How an antibody reads a helical, mixed-charge surface on a bacterial regulator

The surface this antibody covers is mostly helix, and it is chemically mixed: acidic and basic side chains sit beside glutamines, a histidine, small alanines and a few greasy patches. It belongs to a helix-turn-helix transcriptional regulator from Comamonadaceae, a member of a broad class of DNA-binding proteins; the sequence used may be only one domain of it. Nothing here has been measured: the structures are computed, and each change in binding reflects how a structure prediction model rates that variant's interface.

Target sequence: MTRERKSRSEAEAIGFHLQQARKACGYTLEDVQNRTGVNVGQLSRFEAGQFTFITDNLQKFMNLLQESNVPVERHPQLVQRFAALLDRSPQHKVAATALIAALECLQ

Starting antibody, heavy and light variable domains: VH: EVQLVESGGGLVQPGGSLRLSCAASGFTFSFYDMNWVRQAPGKGLEWVSYITRNGASTYYADSVKGRFTISRDNAKNSLYLQMNSLRAEDTAVYYCARGDLLFTGFSWTYYFSYWGQGTLVTVSS VL: DIVMTQSPLSLPVTPGEPASISCRSSQSLLLSNGYNFLDWYLQKPGQSPQLLIYLASTRFSGVPDRFSGSGSGTDFTLKISRVEAEDVGVYYCMQSFRGYTFGQGTRLEIK

In silico complex, binder last:
């Protein structure tokens, strides 16, 4: 639970970023309500920056967006480099596949 | 290879209209939010408009709000900017730009990873 | 609105020498999660802009190590440790804290 007061400027920035992320996930405010239990009116106020603290309900909204696998290119430069490596030779493809398997064993 | 190619620029009189297009290739267009950014001759860059990947939400700079309309057709891999009630200050090179979202651990950030070569719009009598 | 101010507006440099470009915002770009929402772009002559630095200090893929970003809050700096001929162009900072606003640009030229 955070007790740090957010300035109006920061709250508006957080709200702006939350709205962008929610829409990028393809969620309506009702979708977020159904998944978090936070009512649509409160979610709308969060996106408008109408808060002073990161409350439990605001944290639920943030957690939902962080947990969602948005169909967006993540780390696009790294993915492009990896794809090029897979295509360079059969030996690179085999080695890269083995590397991924090894990394998947990490906790 | 990511490519963005703008078209539709030209000379138009004040109060006129013009429609810009941006053809996208080399990536899955429907996975990315898209932007228009403009640059007046000899001047700096100005963000103009943003549209979400599904086309459902749009955002505009105050200087163009109510006059410009951004849209997209994901089936055609195309982005559009309808410019109405044009003014001399709208004279600029217009770039389409791909908006990339990145997780920063517990918030999101945006950067413009790929840009087209631009199309010139001249608004003069 | 957030106003971005760059200095100098013109920066002549000798190849091999360092360069430093300043960007100041009218409001803090620092979010309480520790990130600054400031990017740097380069527009080479006759070209469209290209991304160099995002989140104030993180180099974009393929950007040489000689480029570095620093600063926090309202004051940010782009440094080039050793200028090369290919580095000429106009450098823009941009805030993404709330909306998107570019600085007016800094033209880097070879003496």
């Amino acid at each position: 639970m955070t007790r740090e007061r957010k300035s109006r400027s920061e709250a508006e920035a957080i709200g702006f970023h939350l709205q962008q992320a929610r829409k990028a996930c393809g969620y309506t405010l009702e979708d977020v309500q159904n998944r978090t239990g936070v009512n649509v009116g409160q979610l709308s106020r969060f996106e408008a920056g109408q808060f002073t603290f990161i409350t439990d309900n605001l944290q639920k909204f943030m957690n939902l967006l962080q947990e969602s696998n948005v169909p967006v290119e993540r780390h696009p430069q790294l993915v492009q480099r990896f794809a090029a490596l897979l295509d360079r030779s059969p030996q690179h493809k085999v080695a890269a596949t083995a590397l991924i398997a090894a990394l998947e064993c990490l906790q | 290879e990511v490519q963005l190619v703008e078209s539709g620029g030209g000379l138009v009189q004040p109060g006129g209209s013009l429609r810009l297009s941006c053809a996208a290739s080399g990536f899955t267009f429907s996975f990315y939010d898209m932007n228009w950014v403009r640059q007046a001759p000899g001047k700096g860059l100005e963000w103009v408009s943003y549209i979400t990947r599904n086309g459902a939400s749009t955002y505009y700079a105050d200087s163009v709000k109510g006059r410009f309309t951004i849209s997209r057709d994901n089936a055609k891999n195309s982005l559009y900017l309808q410019m109405n009630s044009l003014r001399a200050e709208d004279t600029a090179v217009y770039y389409c730009a791909r908006g990339d979202l990145l997780f920063t651990g517990f918030s999101w950030t945006y950067y413009f990873s790929y840009w087209g070569q631009g199309t010139l719009v001249t608004v003069s009598s | 609105d957030i106003v971005m101010t760059q200095s100098p507006l013109s920066l002549p440099v000798t190849p091999g020498e360092p360069a430093s470009i300043s960007c100041r915002s009218s409001q803090s770009l620092l979010l309480s999660n520790g990130y600054n929402f400031l990017d740097w772009y380069l527009q080479k002559p006759g070209q469209s802009p290209q991304l160099l630095i995002y989140l104030a200090s993180t180099r974009f893929s393929g950007v040489p190590d000689r480029f570095s970003g620093s600063g926090s809050g309202t004051d940010f700096t782009l440094k080039i440790s050793r200028v090369e001929a290919e580095d000429v162009g106009v450098y823009y900072c941009m805030q993404s804290f709330r909306g998107y606003t570019f600085g007016q640009g800094t033209r880097l030229e070879i003496k």

Binder residues carry the prefix H: or L: for their chain, target residues carry none, and numbering simply runs along each chain. In the starting model, the light chain works the acidic end of the site. L:R98 forms a salt bridge with E12, L:S32 hydrogen-bonds K6 and E10, L:L31 packs on E10 and I14, and the backbones of L:S96 and L:F97 hydrogen-bond H17. The heavy chain takes the other side. H:Y50 hydrogen-bonds Q20, H:Y59 reaches Q19 and K23, H:W108 rests on A21, and H:L101 lies on V72.

The first swap is H:Y110N, in the third heavy-chain loop (CDR-H3), and its predicted affinity flag reads down. The starting tyrosine packs on Q20, while the asparagine has no reliably placed contact. A likely reason is size: asparagine is much smaller and has no aromatic ring to lay against the glutamine. The starting antibody remains the best design so far.

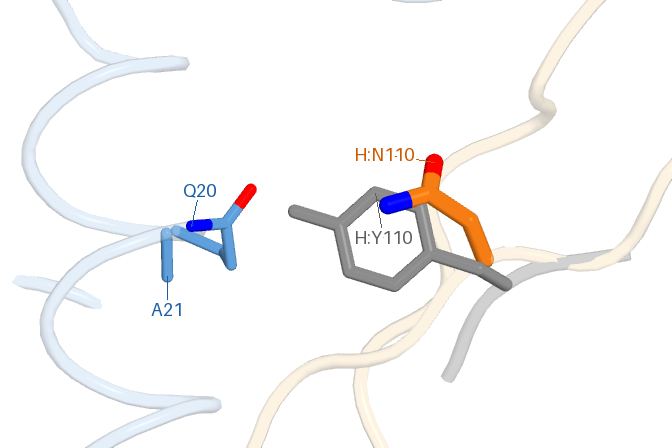
Close-up of H:Y110N laid onto the earlier design's pose, with the old side chain in gray, the new one in orange and target residues Q20 and A21 in blue. Dashes in these pictures mark polar contacts in a single prediction; the text goes by what most predictions agree on, which may be fewer bonds.

Next comes H:D33M, in CDR-H1, a variant annotated as affinity-preserving by the prediction. The aspartate has no steady contact with the target. The methionine packs on Q20 and A24, but the whole pose shifts, and H:L101 trades V72 for Q20 and A21. The new greasy contacts may simply be offset by what moves elsewhere. The swap is not carried forward.

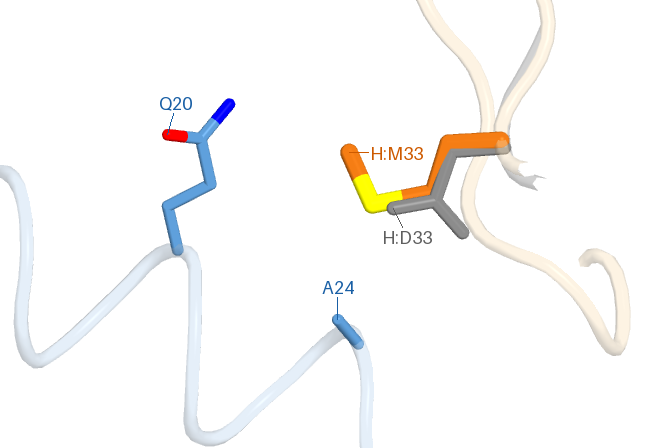
Close-up of H:D33M, with the old binder laid onto the new pose and target residues Q20 and A24 shown.

L:F37Y, in CDR-L1, appears to improve binding to the target, according to the model. Both the phenylalanine and the tyrosine pack on H17, so the local contact reads the same. The pose shifts around it: H:L101 leaves V72 for A21, and H:F106 now packs on I54. The added hydroxyl may suit the polar histidine, though the contacts don't prove it. L:F37Y is kept, and the starting antibody with this swap becomes the best design so far.

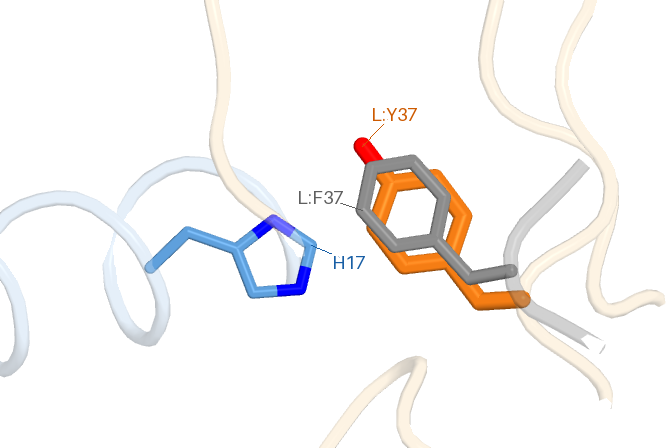
Close-up of L:F37Y beside target residue H17.

Variant L:R98G, scored against the target: a predicted loss in affinity. In the best design so far this CDR-L3 arginine packs on E12 and F16 and holds a salt bridge with E12. Glycine has no side chain, so the charge pairing disappears and only a faint touch on F16 remains. Losing a positive charge opposite a glutamate is a plausible cause. The arginine stays.

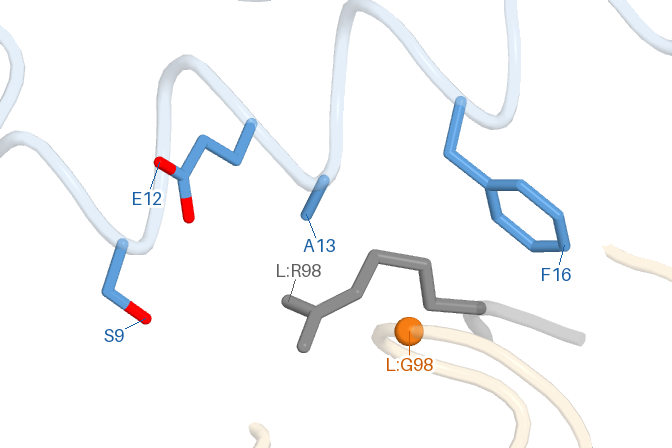
Close-up of L:R98G with target residues S9, E12, A13 and F16.

If H:D33V and H:Y110N are engineered into this binder together, the target is expected to find it a much looser partner. Before the swaps, H:D33 only grazes A24 and H:Y110 packs on Q20; afterward neither new side chain has a dependable position. H:Y110N alone already looked unfavorable in the starting antibody, so it may well contribute here. H:D33V has not been tried by itself, and its share of the loss is unknown. Neither swap is kept.

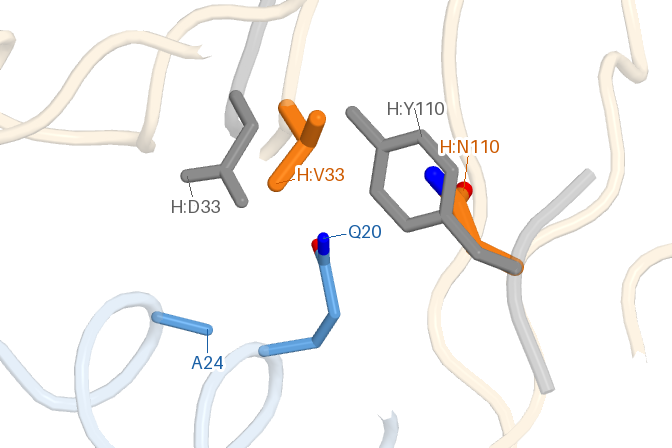
Close-up of H:Y110N and H:D33V with target residues Q20 and A24.

H:S30I and H:Y110I also go in as a pair, and the predicted affinity flag is down. Position 30 has no steady contact with the target before or after. H:I110 still packs on Q20, and H:L101 even gains a contact with N69. Isoleucine offers grease but neither an aromatic ring nor a hydroxyl, which may matter next to a glutamine, yet the pair can't be separated and the contacts alone don't explain the loss. Both swaps are dropped.

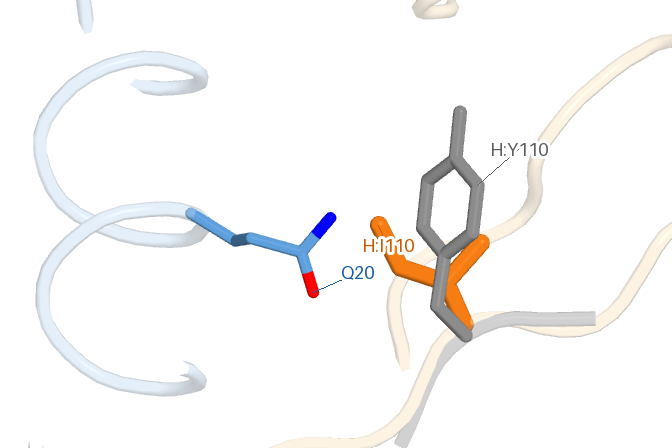
Close-up of H:Y110I, with the old binder laid onto the new pose and target residue Q20 shown.

Variant H:Y50F, in CDR-H2, is annotated as affinity-lowering, again a prediction. The tyrosine packs on Q20; the phenylalanine hardly meets it. H:L101 gives up A21 but gains V72 and a backbone hydrogen bond with E73, where H:L102 now packs too. Those gains evidently don't compensate in the model. The only atom group removed is a hydroxyl, so its polarity probably helps the tyrosine sit against polar Q20. H:Y50 stays.

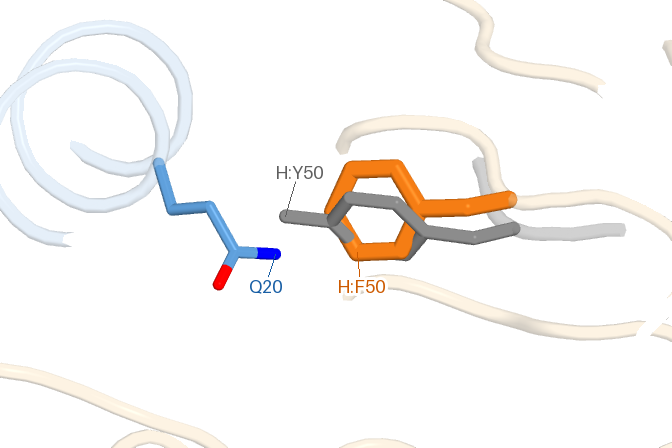
Close-up of H:Y50F beside target residue Q20.

H:R53S, also in CDR-H2, appears to impair binding severely in the prediction. The arginine side chain hydrogen-bonds the backbone of A24 and packs on the same residue. The serine has no confidently modelled contact at all. It is far shorter, and probably can't reach what the arginine reaches. The arginine stays.

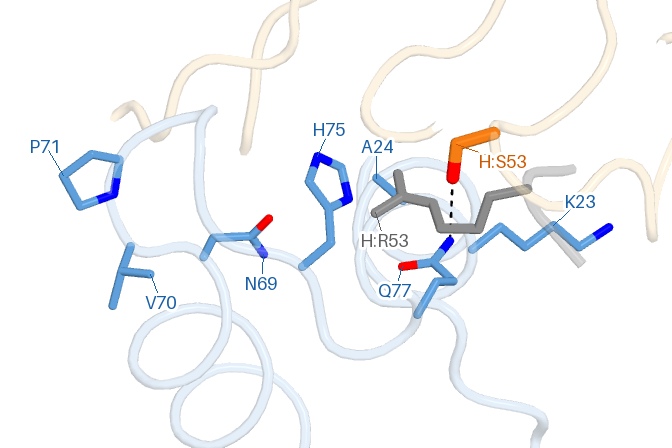
Close-up of H:R53S with target residues K23, A24, N69, V70, P71, H75 and Q77.

Variant H:T52S with L:S96N, scored against the target: a predicted gain in affinity. In CDR-H2, the threonine packs on K23 and the smaller serine packs on A24 instead. In CDR-L3, position 96 keeps its backbone hydrogen bond to H17 through the change. Nearby, H:D33 now packs on A24, H:Y50 on K23 and H:L101 on N69, while H:Y59 loses its hydrogen bond and packing on K23. The smaller serine may let the heavy chain settle differently, but the two swaps arrive together and neither can claim the gain. Both are carried forward with L:F37Y in the new best design.

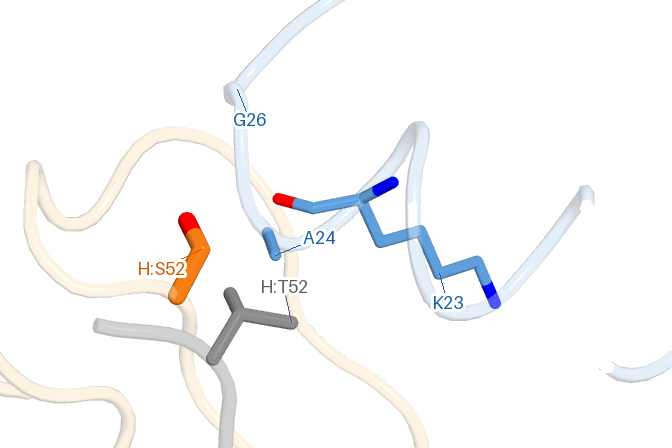
Close-up of H:T52S with target residues K23, A24 and G26.

If L:N96K and L:Y100N are engineered into this binder, the target is predicted to find it a far looser partner. L:N96 gives a backbone hydrogen bond to H17, which the lysine variant loses. L:Y100 packs on F16 and hydrogen-bonds Q20; the asparagine has no steady contact. The pose shifts as well, with H:F31 moving from V72 to P71 and H:D33 leaving A24. Losing an aromatic ring beside F16 is a reasonable suspect, but the pair doesn't reveal which swap does more harm. Neither is kept.

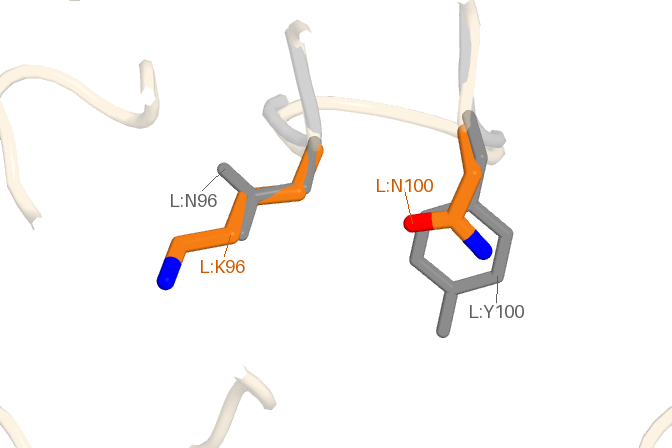
Close-up of L:N96K and L:Y100N, with the old binder laid onto the new pose and no target residue close enough to be drawn.

For H:Y59D, in CDR-H2, the predicted affinity flag reads up. Contact offers little explanation, since the tyrosine and the aspartate each only skim K23. Charge is the likeliest reason: an acidic side chain near a lysine can be attractive without touching it firmly. H:Y59D joins the three earlier swaps in the best design so far.

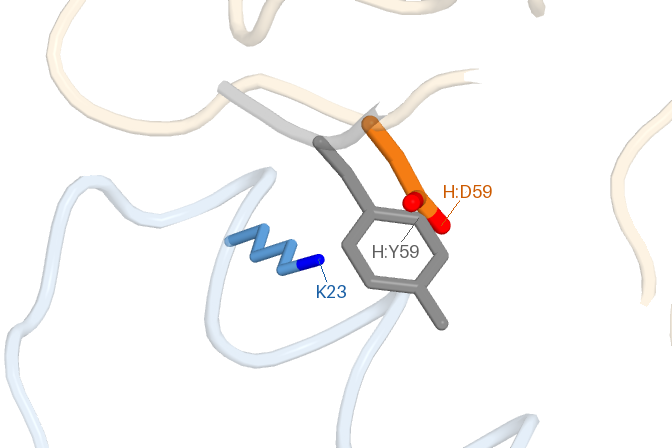
Close-up of H:Y59D beside target residue K23.

Variant H:F31N, in CDR-H1, is annotated as affinity-preserving in the prediction. The phenylalanine packs on V72, and the smaller, polar asparagine scarcely reaches it. That greasy contact seems to be worth little to the modelled interface. The phenylalanine is retained.

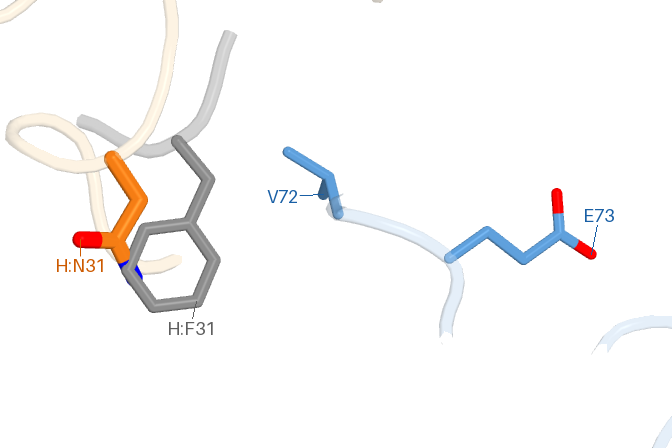
Close-up of H:F31N with target residues V72 and E73.

H:F103Y, in CDR-H3, appears to have no real effect on predicted binding. The phenylalanine packs on Q66; the tyrosine does the same and adds a hydrogen bond to it. An extra polar contact doesn't always pay, perhaps because the hydroxyl must give up water to make it. The phenylalanine is retained.

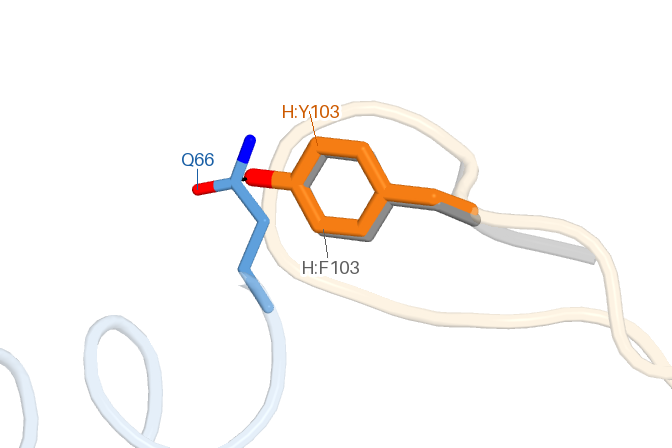
Close-up of H:F103Y beside target residue Q66.

Variant L:L31F, scored against the target: a large predicted loss in affinity. The CDR-L1 leucine packs on E10 and I14, and the phenylalanine keeps both and adds A13. The damage shows up in the heavy chain, where H:F106 and H:W108 lose their packing on M62 and H:S107 loses its hydrogen bond to H17. The bulkier ring may be crowding the interface. The leucine stays.

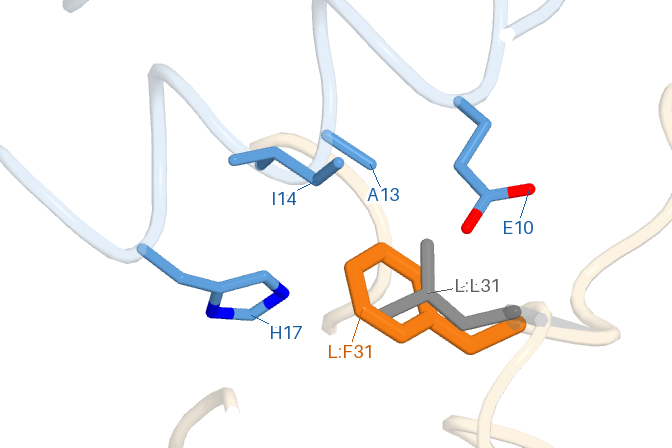
Close-up of L:L31F with target residues E10, A13, I14 and H17.

If H:D33M is engineered into the current best design, the target is expected to find it an essentially unchanged partner. The same swap left the starting antibody level too. Here both aspartate and methionine pack on A24, and the variant adds packing of H:Y50 on Q20 and a hydrogen bond from H:R53 to N69. Even so, the prediction doesn't move, and the contacts don't say why. The aspartate is retained.

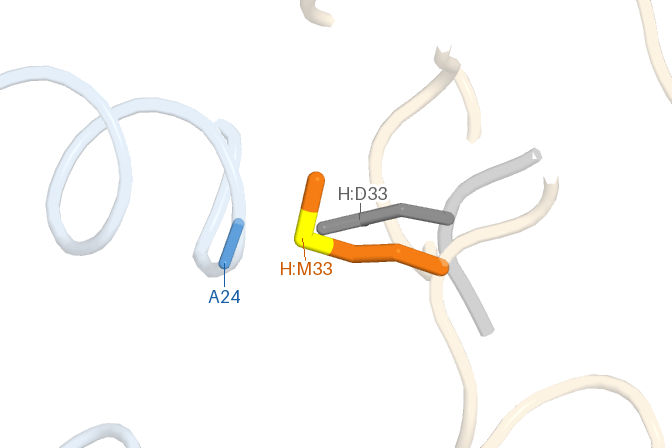
Close-up of H:D33M beside target residue A24.

The overall best is therefore the starting antibody with L:F37Y, H:T52S, L:S96N and H:Y59D, predicted to bind far better than the start.

Final antibody, heavy and light variable domains: VH: EVQLVESGGGLVQPGGSLRLSCAASGFTFSFYDMNWVRQAPGKGLEWVSYISRNGASTDYADSVKGRFTISRDNAKNSLYLQMNSLRAEDTAVYYCARGDLLFTGFSWTYYFSYWGQGTLVTVSS VL: DIVMTQSPLSLPVTPGEPASISCRSSQSLLLSNGYNYLDWYLQKPGQSPQLLIYLASTRFSGVPDRFSGSGSGTDFTLKISRVEAEDVGVYYCMQNFRGYTFGQGTRLEIK

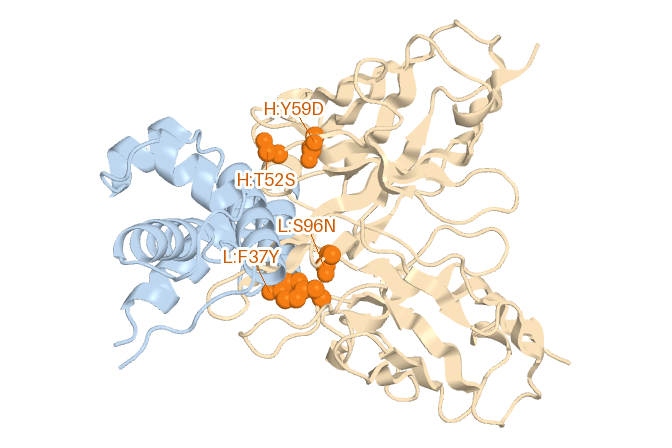
The whole final complex, with the target in pale blue, the binder in pale orange and the side chains that differ from the start as orange spheres.

What does this target want from a binder? At its acidic end, the predictions favor an arginine at L:98 to pair with E12, and a leucine at L:31, where a larger ring costs contacts elsewhere. Tyrosine suits L:37, against H17. L:96 works as asparagine with its backbone bonded to H17, and L:Y100 is worth keeping against F16 and Q20, though the evidence on those two comes from paired swaps.

On the heavy side, the predictions favor a long arginine at H:53 to reach A24 and a tyrosine at H:50, hydroxyl included. Tyrosine also looks best at H:110: asparagine alone was worse, and isoleucine was worse in a pair. Its contact with Q20 is not among the final model's steady ones, however, so its role there is less clear. Serine at H:52 is a reasonable choice, with its credit shared. An acidic residue at H:59 suits the neighborhood of K23.

Positions H:31, H:33 and H:103 tolerate the single swaps tried, so they offer room for other needs. The main things to avoid are cutting long or aromatic side chains short where they make real contact, removing the charge that faces E12, and adding bulk at L:31. New contacts alone are a poor guide: several variants gained some and were predicted to be no better, or worse.